User: The target is 4-oxalocrotonate tautomerase from Bacillota: MPIINIKTLKLQQDKKNLIAERIYESTCNITAIPDIEIYFNEYDTYYIRGKLYDNENPVITVEIQGPAIEKEKISELSKAINEVILNTIENPNLKVNYFAYHFLGADNFAINGKLLSELLKE

The starting antibody Fv, heavy and light: VH: EVQLVESGGGLVQPGGSLRLSCAASGFTISDYYMHWVRQAPGQGLEWVAYIETEYGLISYADSVKGRFTISADTSKNTAYLQMNSLRAEDTAVYYCAREIRKIIRRRLAIALDYWGQGTLVTVSS VL: DIQMTQSPSSLSASVGDRVTITCRASQSIGYFLAWYQQKPGKAPKLLIYSVSTLQSGVPSRFSGSRSGTDFTLTISSLQPEDFATYYCQQYNAALGRMTFGQGTKVEIK

Co-folded model of the target and the binder:
Amino acid sequence: MPIINIKTLKLQQDKKNLIAERIYESTCNITAIPDIEIYFNEYDTYYIRGKLYDNENPVITVEIQGPAIEKEKISELSKAINEVILNTIENPNLKVNYFAYHFLGADNFAINGKLLSELLKE
Amino acid sequence: EVQLVESGGGLVQPGGSLRLSCAASGFTISDYYMHWVRQAPGQGLEWVAYIETEYGLISYADSVKGRFTISADTSKNTAYLQMNSLRAEDTAVYYCAREIRKIIRRRLAIALDYWGQGTLVTVSS
Amino acid sequence: DIQMTQSPSSLSASVGDRVTITCRASQSIGYFLAWYQQKPGKAPKLLIYSVSTLQSGVPSRFSGSRSGTDFTLTISSLQPEDFATYYCQQYNAALGRMTFGQGTKVEIK
């Protein structure tokens, strides 16, 4: 169930393949949830405080939508994903700026048109 | 029956090159991660590299990065380790091994379930 | 990098003894831990993966457990074929790398 969105500069396919596999492995190990989806959202331009940031100071933002987990697990995920990205993309100016974990409950998550709370009663 | 047979070891001078082969039978290597693990005489195990051929996933230990290249020929069901710029500390028995990946009770299991018998590489003047 | 500290480096035991071997990880590794047995002149053999799951064909006298970053391999009643060297192994997903402990040699007393 964790849905991982990576907002990033354009990356080579081999880098995306490595990042996706290592994030999957880390997330599965930390959360014990193997049904993990990862999306790369490659941006053309990025602005912070009204200034364009692009090729010289690239920034990556990670958002996860998933079930409630302990604060300690969220901290572990943030560290692991940061390490995967920074170790795979060898760019000294790159940083993973933000990491956010969005809680999804059984009443605000649906699969194939049915709420998870409805599926769990079946 | 699963088998892994390493070959290509031998005596080589420092700075030399060798190419190791790992011939697999009883399974298709493109369905698995394939690994090289080495063991220096009287020492413990040291992981060297892995390859996964479907998505081109490759990783190296720091000690060999830039000098060793892992590859595979799926039509021959064989993995390879090209070793360049060899050093005395590369002297070891080199094993190839297959990695299992399974979801067991919602956990990802990762381990090396089958190993070959190894091939000896000696780097000496 | 994640360091695996294995203890003891060797031990002497008799057939029938309960044997315990420990690996400590320098940081959390979750469930990416396996145990291997190696006899002289032979390749390693997988015993346990995911901390506590026995590989097919491994006798039930072998067991594995975790307490925090400490991992334990236990042989409940040592048999003659169990005299060997044992290695723990972790997988670091962030780096895509594996690391073995330095090994524990189990010898006849």

Where does it sit?

Reply: Mainly along the target's helix from Asn17 to Asn29, which exposes the acidic Glu21 and Glu25. It also reaches loop residues Ala32 and Pro34, and helical Glu83 and Asn87. Antibody residues are marked heavy or light and numbered sequentially along each chain; unmarked residues are the target's. All structures and outcomes here are computed predictions, untested by experiment.

User: How does the first trial, light I29T + A94M, fare?

Reply: Light Ile29 in CDR-L1 makes a backbone hydrogen bond with Asn29, and light Ala94 in CDR-L3 rests against Glu83. Predicted binding is much weaker, with no reliable pose. Methionine may crowd the helix, or threonine may support its loop less well.

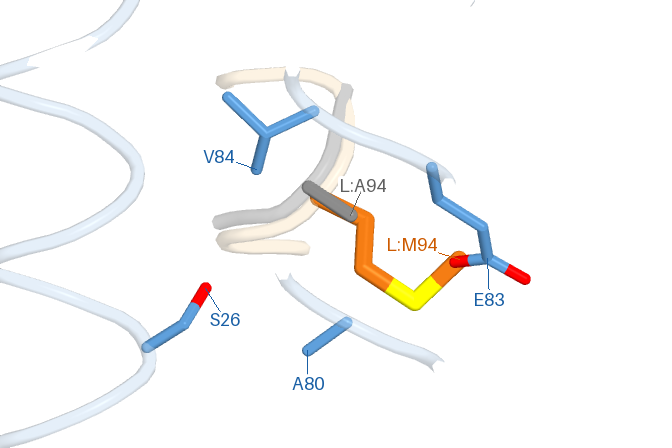
Light A94M overlaid on the earlier pose near Ser26, Ala80 and Glu83, with the old side chain gray, the new orange and target residues blue. The close-ups each come from a single predicted structure, whose polar contacts are dashed; only those that persist from model to model count as bonds in the text.

User: And heavy R107Y + light I29H?

Reply: Heavy Arg107 in CDR-H3 lies against Ala32, while light Ile29 bonds to Asn29. The calculation strongly disfavors the pair. No dependable pose emerges, though either rigid ring might fit poorly.

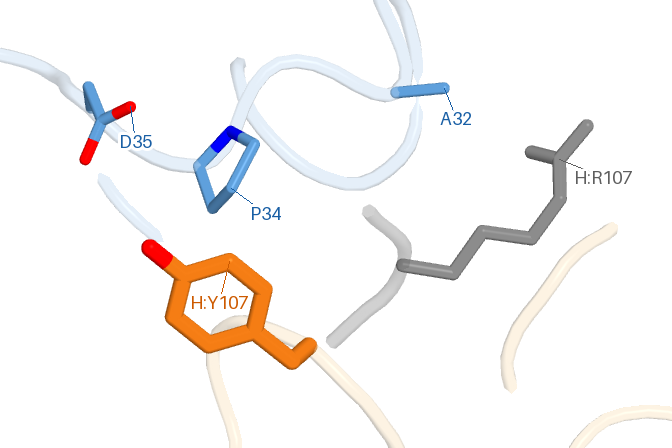
Heavy R107Y overlaid on the earlier pose near Ala32, Pro34 and Asp35.

User: What about light A94H + L95R?

Reply: Light Ala94 touches Glu83 and light Leu95 touches Asn87. The variant underperforms in silico, and its placement is uncertain. Arginine could pair with Glu83 in principle, but two larger polar residues may not fit here.

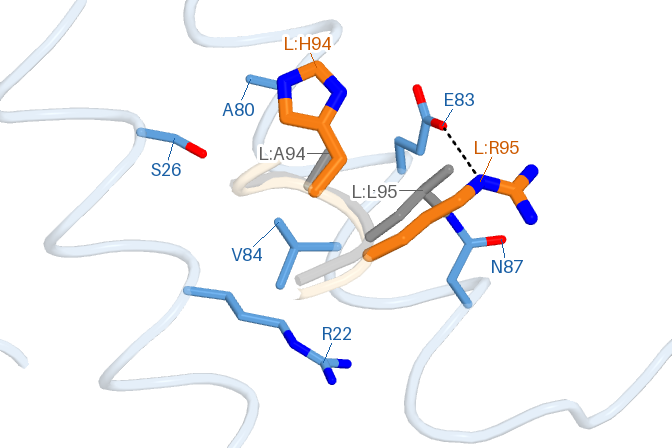
Light A94H + L95R near Arg22, Glu83 and Asn87.

User: Heavy L57Y + R101N?

Reply: Heavy Leu57 in CDR-H2 covers Asn17, Leu18 and Glu21; heavy Arg101 in CDR-H3 forms salt bridges with Glu21 and Glu25. The replacements are predicted to impair binding severely, leaving no trustworthy pose. Losing the positive charge is a plausible cause, though tyrosine may contribute.

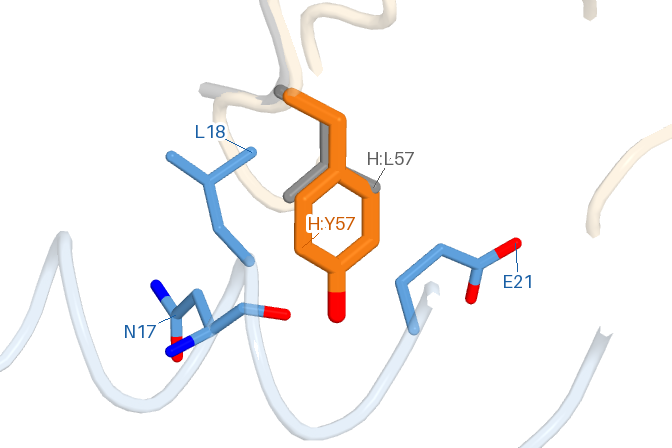
Heavy L57Y overlaid on the earlier pose near Asn17, Leu18 and Glu21.

User: What happens with heavy Y33W + light Y91V?

Reply: Heavy Tyr33 in CDR-H1 hydrogen-bonds to Glu21, and light Tyr91 bonds to and lies against Glu25. Predicted binding is far weaker, and the pose is unresolved. Both replacements remove a hydroxyl serving a glutamate, which probably matters.

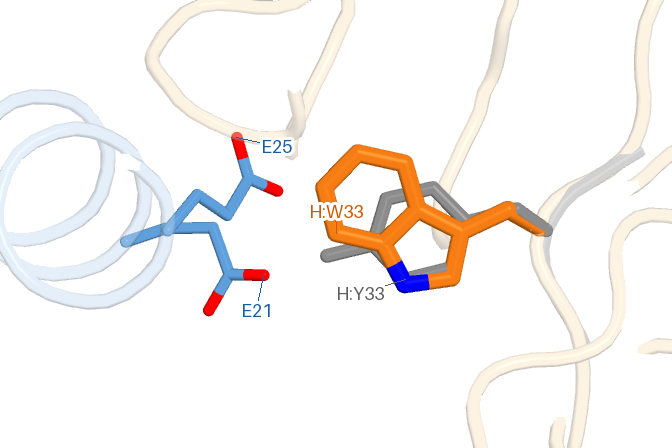
Heavy Y33W overlaid on the earlier pose near Glu21 and Glu25.

User: Light I29S + G30T?

Reply: Light Ile29 has its backbone bond to Asn29, which light Gly30 only grazes. This trial underperforms badly in silico and yields no credible pose. Backbone bonds depend on loop shape, which may need isoleucine's bulk or glycine's flexibility.

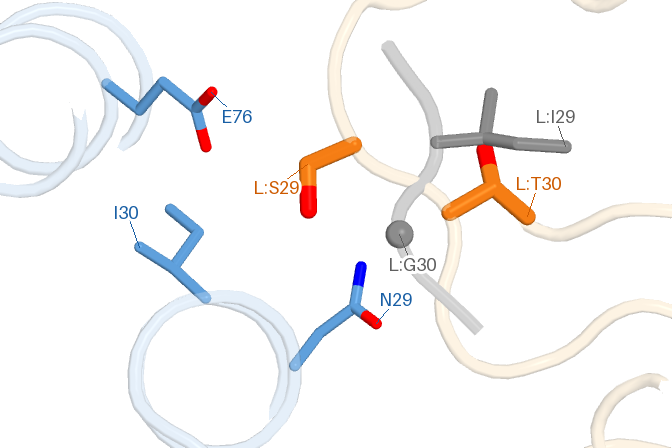
Light I29S + G30T overlaid on the earlier pose near Asn29, Ile30 and Glu76.

User: How about heavy I58L + light G30E?

Reply: Heavy Ile58 brushes Leu18 and Arg22, and light Gly30 brushes Asn29. The pair is heavily disfavored by the calculation, with no settled placement. Such faint contacts explain little, though glutamate adds negative charge near an acidic surface.

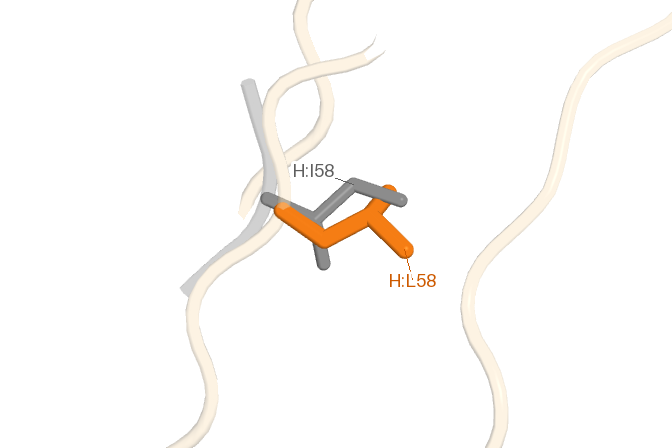
Heavy I58L overlaid on the earlier pose, with no target residue close enough to draw.

User: And heavy Y55S + R101Y?

Reply: Heavy Tyr55 makes a backbone hydrogen bond with Asn17, and heavy Arg101 bridges both glutamates. Predicted binding weakens sharply, and the pose is unreliable. Neutralizing heavy Arg101 is again suspect, but again comes with another replacement. The start remains the incumbent.

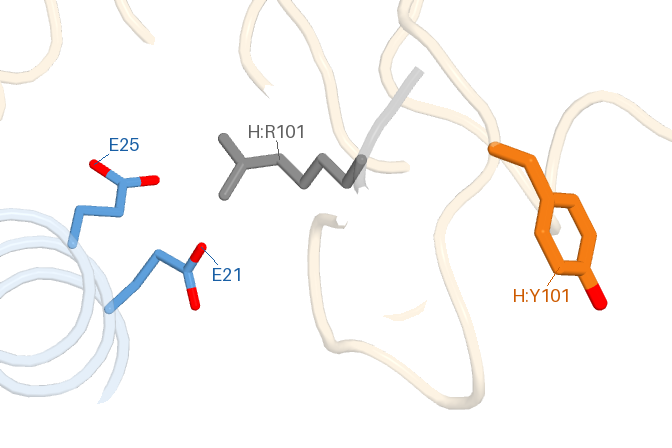
Heavy R101Y overlaid on the earlier pose near Glu21 and Glu25.

User: What does heavy Y33K + I58V do?

Reply: Heavy Tyr33 offers Glu21 a hydrogen bond, while heavy Ile58 skims Leu18 and Arg22. The pair is predicted to improve binding greatly and becomes the incumbent. Heavy Lys33 forms salt bridges with both Glu21 and Glu25, whereas heavy Val58 merely skims Arg22. Charge pairing is the likelier explanation, although neither replacement is tried alone. Heavy Tyr55 now rests against Asn17 and heavy Ile110 against Glu25, but heavy Glu99 also comes close to Glu25.

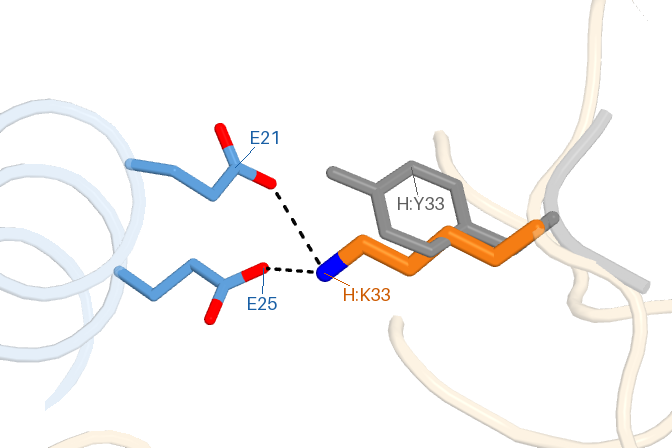
Heavy Y33K with Glu21 and Glu25.

User: On that background, heavy E99A + R106G?

Reply: Both lie in CDR-H3. Heavy Glu99 faces the like-charged Glu25; heavy Arg106 touches Pro34 and forms a salt bridge with Asp35. The variant outperforms the incumbent in silico, so both replacements are kept. Heavy Ala99 has no persistent contact, and heavy Gly106 only grazes Ala32 and Pro34. Heavy Arg101 gains contact with Tyr24, heavy Arg107 with Ala32, and light Ala94 gains a backbone bond with Ser26, while light Tyr31 loses Cys28. Relieved repulsion may outweigh the lost salt bridge, or glycine may let the loop settle.

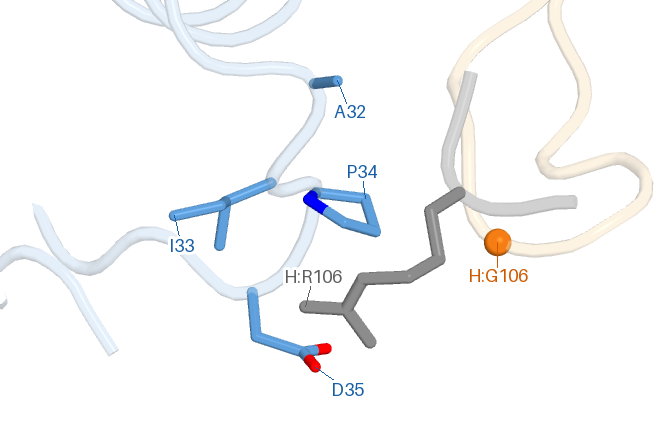
Heavy R106G near Ala32, Pro34 and Asp35.

User: Heavy L57W + light A94M?

Reply: Heavy Leu57 still covers Asn17, Leu18 and Glu21; light Ala94 now nestles against Ala80 and Glu83 while bonding to Ser26. The calculation strongly disfavors this variant and finds no reliable pose. Both replacements add bulk, suggesting that at least one site lacks room.

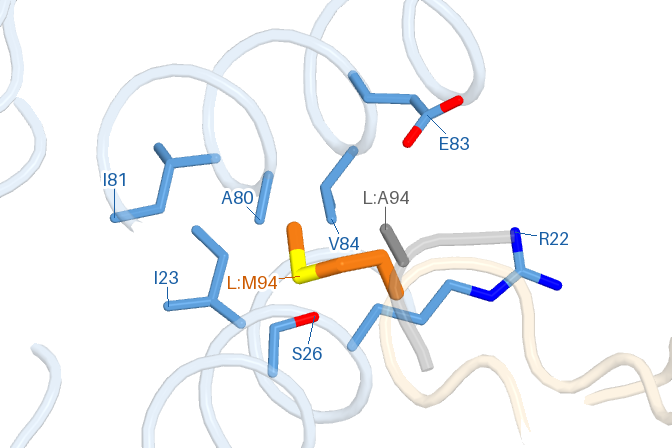
Light A94M overlaid on the earlier pose near Ser26, Ala80 and Glu83.

User: What about heavy L57Y + I103F?

Reply: Heavy Leu57 has those same three partners, and heavy Ile103 in CDR-H3 lies on Pro34. Predicted binding is much weaker. Heavy Tyr57 keeps all three, and heavy Phe103 touches Cys28 as well as Pro34. However, heavy Tyr55 loses its packing against Asn17, and the backbone bonds from light Phe32 to Asn29 and light Ala94 to Ser26 disappear. The rings may shift the antibody at the expense of distant contacts.

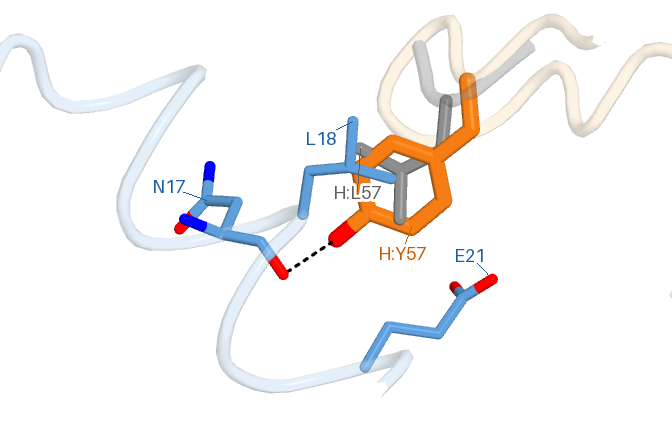
Heavy L57Y with Asn17, Leu18 and Glu21.

User: And heavy E52N + light Y31T?

Reply: Heavy Glu52 in CDR-H2 hardly reaches Glu21. Light Tyr31 lies against Asn29 and Ala32, with a backbone bond to Asn29. These replacements are predicted to impair binding. Heavy Asn52 touches and hydrogen-bonds to Glu21, but heavy Arg101 loses its salt bridge there while gaining packing against Glu25. Light Thr31 keeps only the backbone bond, and light Phe32 loses its own to Asn29. The losses apparently outweigh the gains.

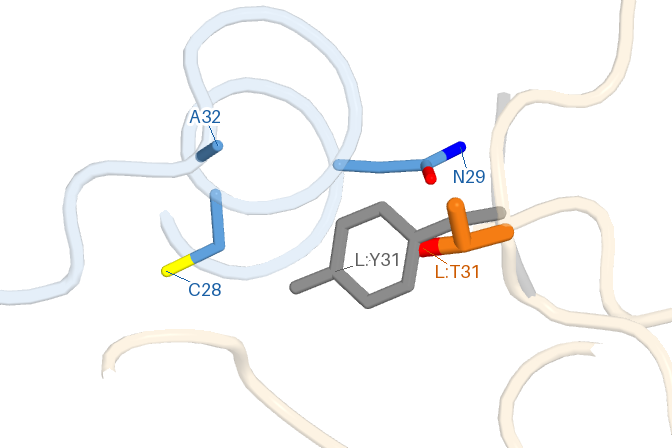
Light Y31T near Cys28, Asn29 and Ala32.

User: How does light F32Y + A94P fare?

Reply: Light Phe32 lies against Glu25 and Asn29, with a backbone bond to the latter; light Ala94 contacts Ser26, Ala80 and Glu83. The variant underperforms by a wide margin in silico, without a dependable pose. Proline lacks a backbone NH and restricts the loop, possibly disrupting the Ser26 bond; tyrosine's hydroxyl may also lack room.

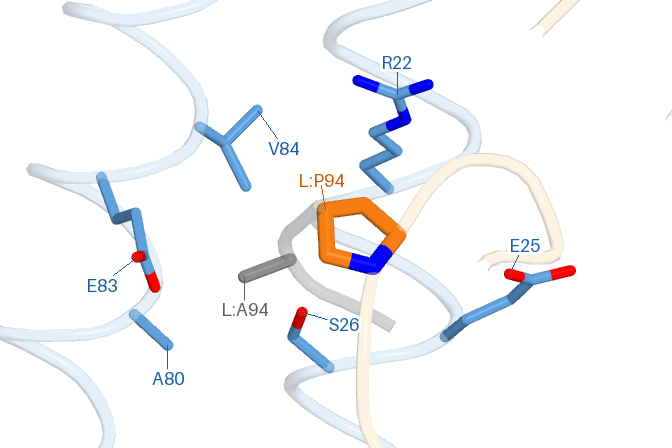
Light A94P overlaid on the earlier pose near Ser26, Ala80 and Glu83.

User: Which design is best overall?

Reply: The incumbent carrying heavy Y33K + I58V + E99A + R106G, with a confidently modelled interface and far stronger predicted binding than the start: VH: EVQLVESGGGLVQPGGSLRLSCAASGFTISDYKMHWVRQAPGQGLEWVAYIETEYGLVSYADSVKGRFTISADTSKNTAYLQMNSLRAEDTAVYYCARAIRKIIRGRLAIALDYWGQGTLVTVSS VL: DIQMTQSPSSLSASVGDRVTITCRASQSIGYFLAWYQQKPGKAPKLLIYSVSTLQSGVPSRFSGSRSGTDFTLTISSLQPEDFATYYCQQYNAALGRMTFGQGTKVEIK

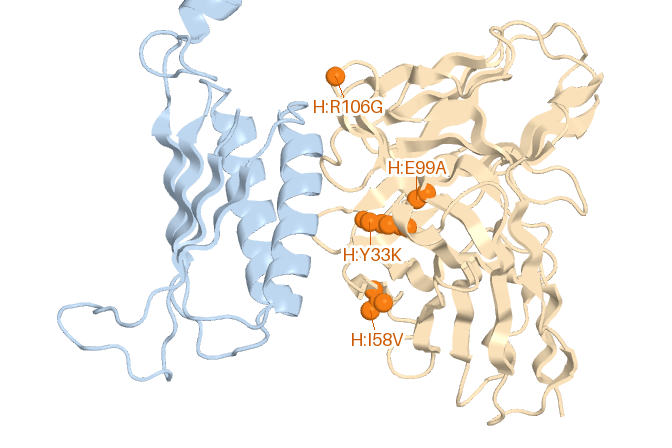
The final complex, with the target pale blue, the antibody pale orange and changed side chains as orange spheres.

User: What does this target want from a binder?

Reply: The predictions favor positive charge facing Glu21 and Glu25, supplied by heavy Lys33 and Arg101, supported by light Tyr91's hydroxyl and a small neutral residue at heavy 99. Around this center, they favor aliphatic side chains: heavy Leu57 over Leu18, heavy Ile103 on Pro34 and heavy Leu108 by Cys28. Light Ile29, Tyr31 and Phe32 hold Asn29 through backbone bonds, and the small light Ala94 fits between Ser26 and Glu83.

They disfavor variants that neutralize heavy Arg101, put rings at heavy 57, enlarge light Ala94 or alter light 29 through 32. Since every trial changes two residues, each single-position preference remains an inference.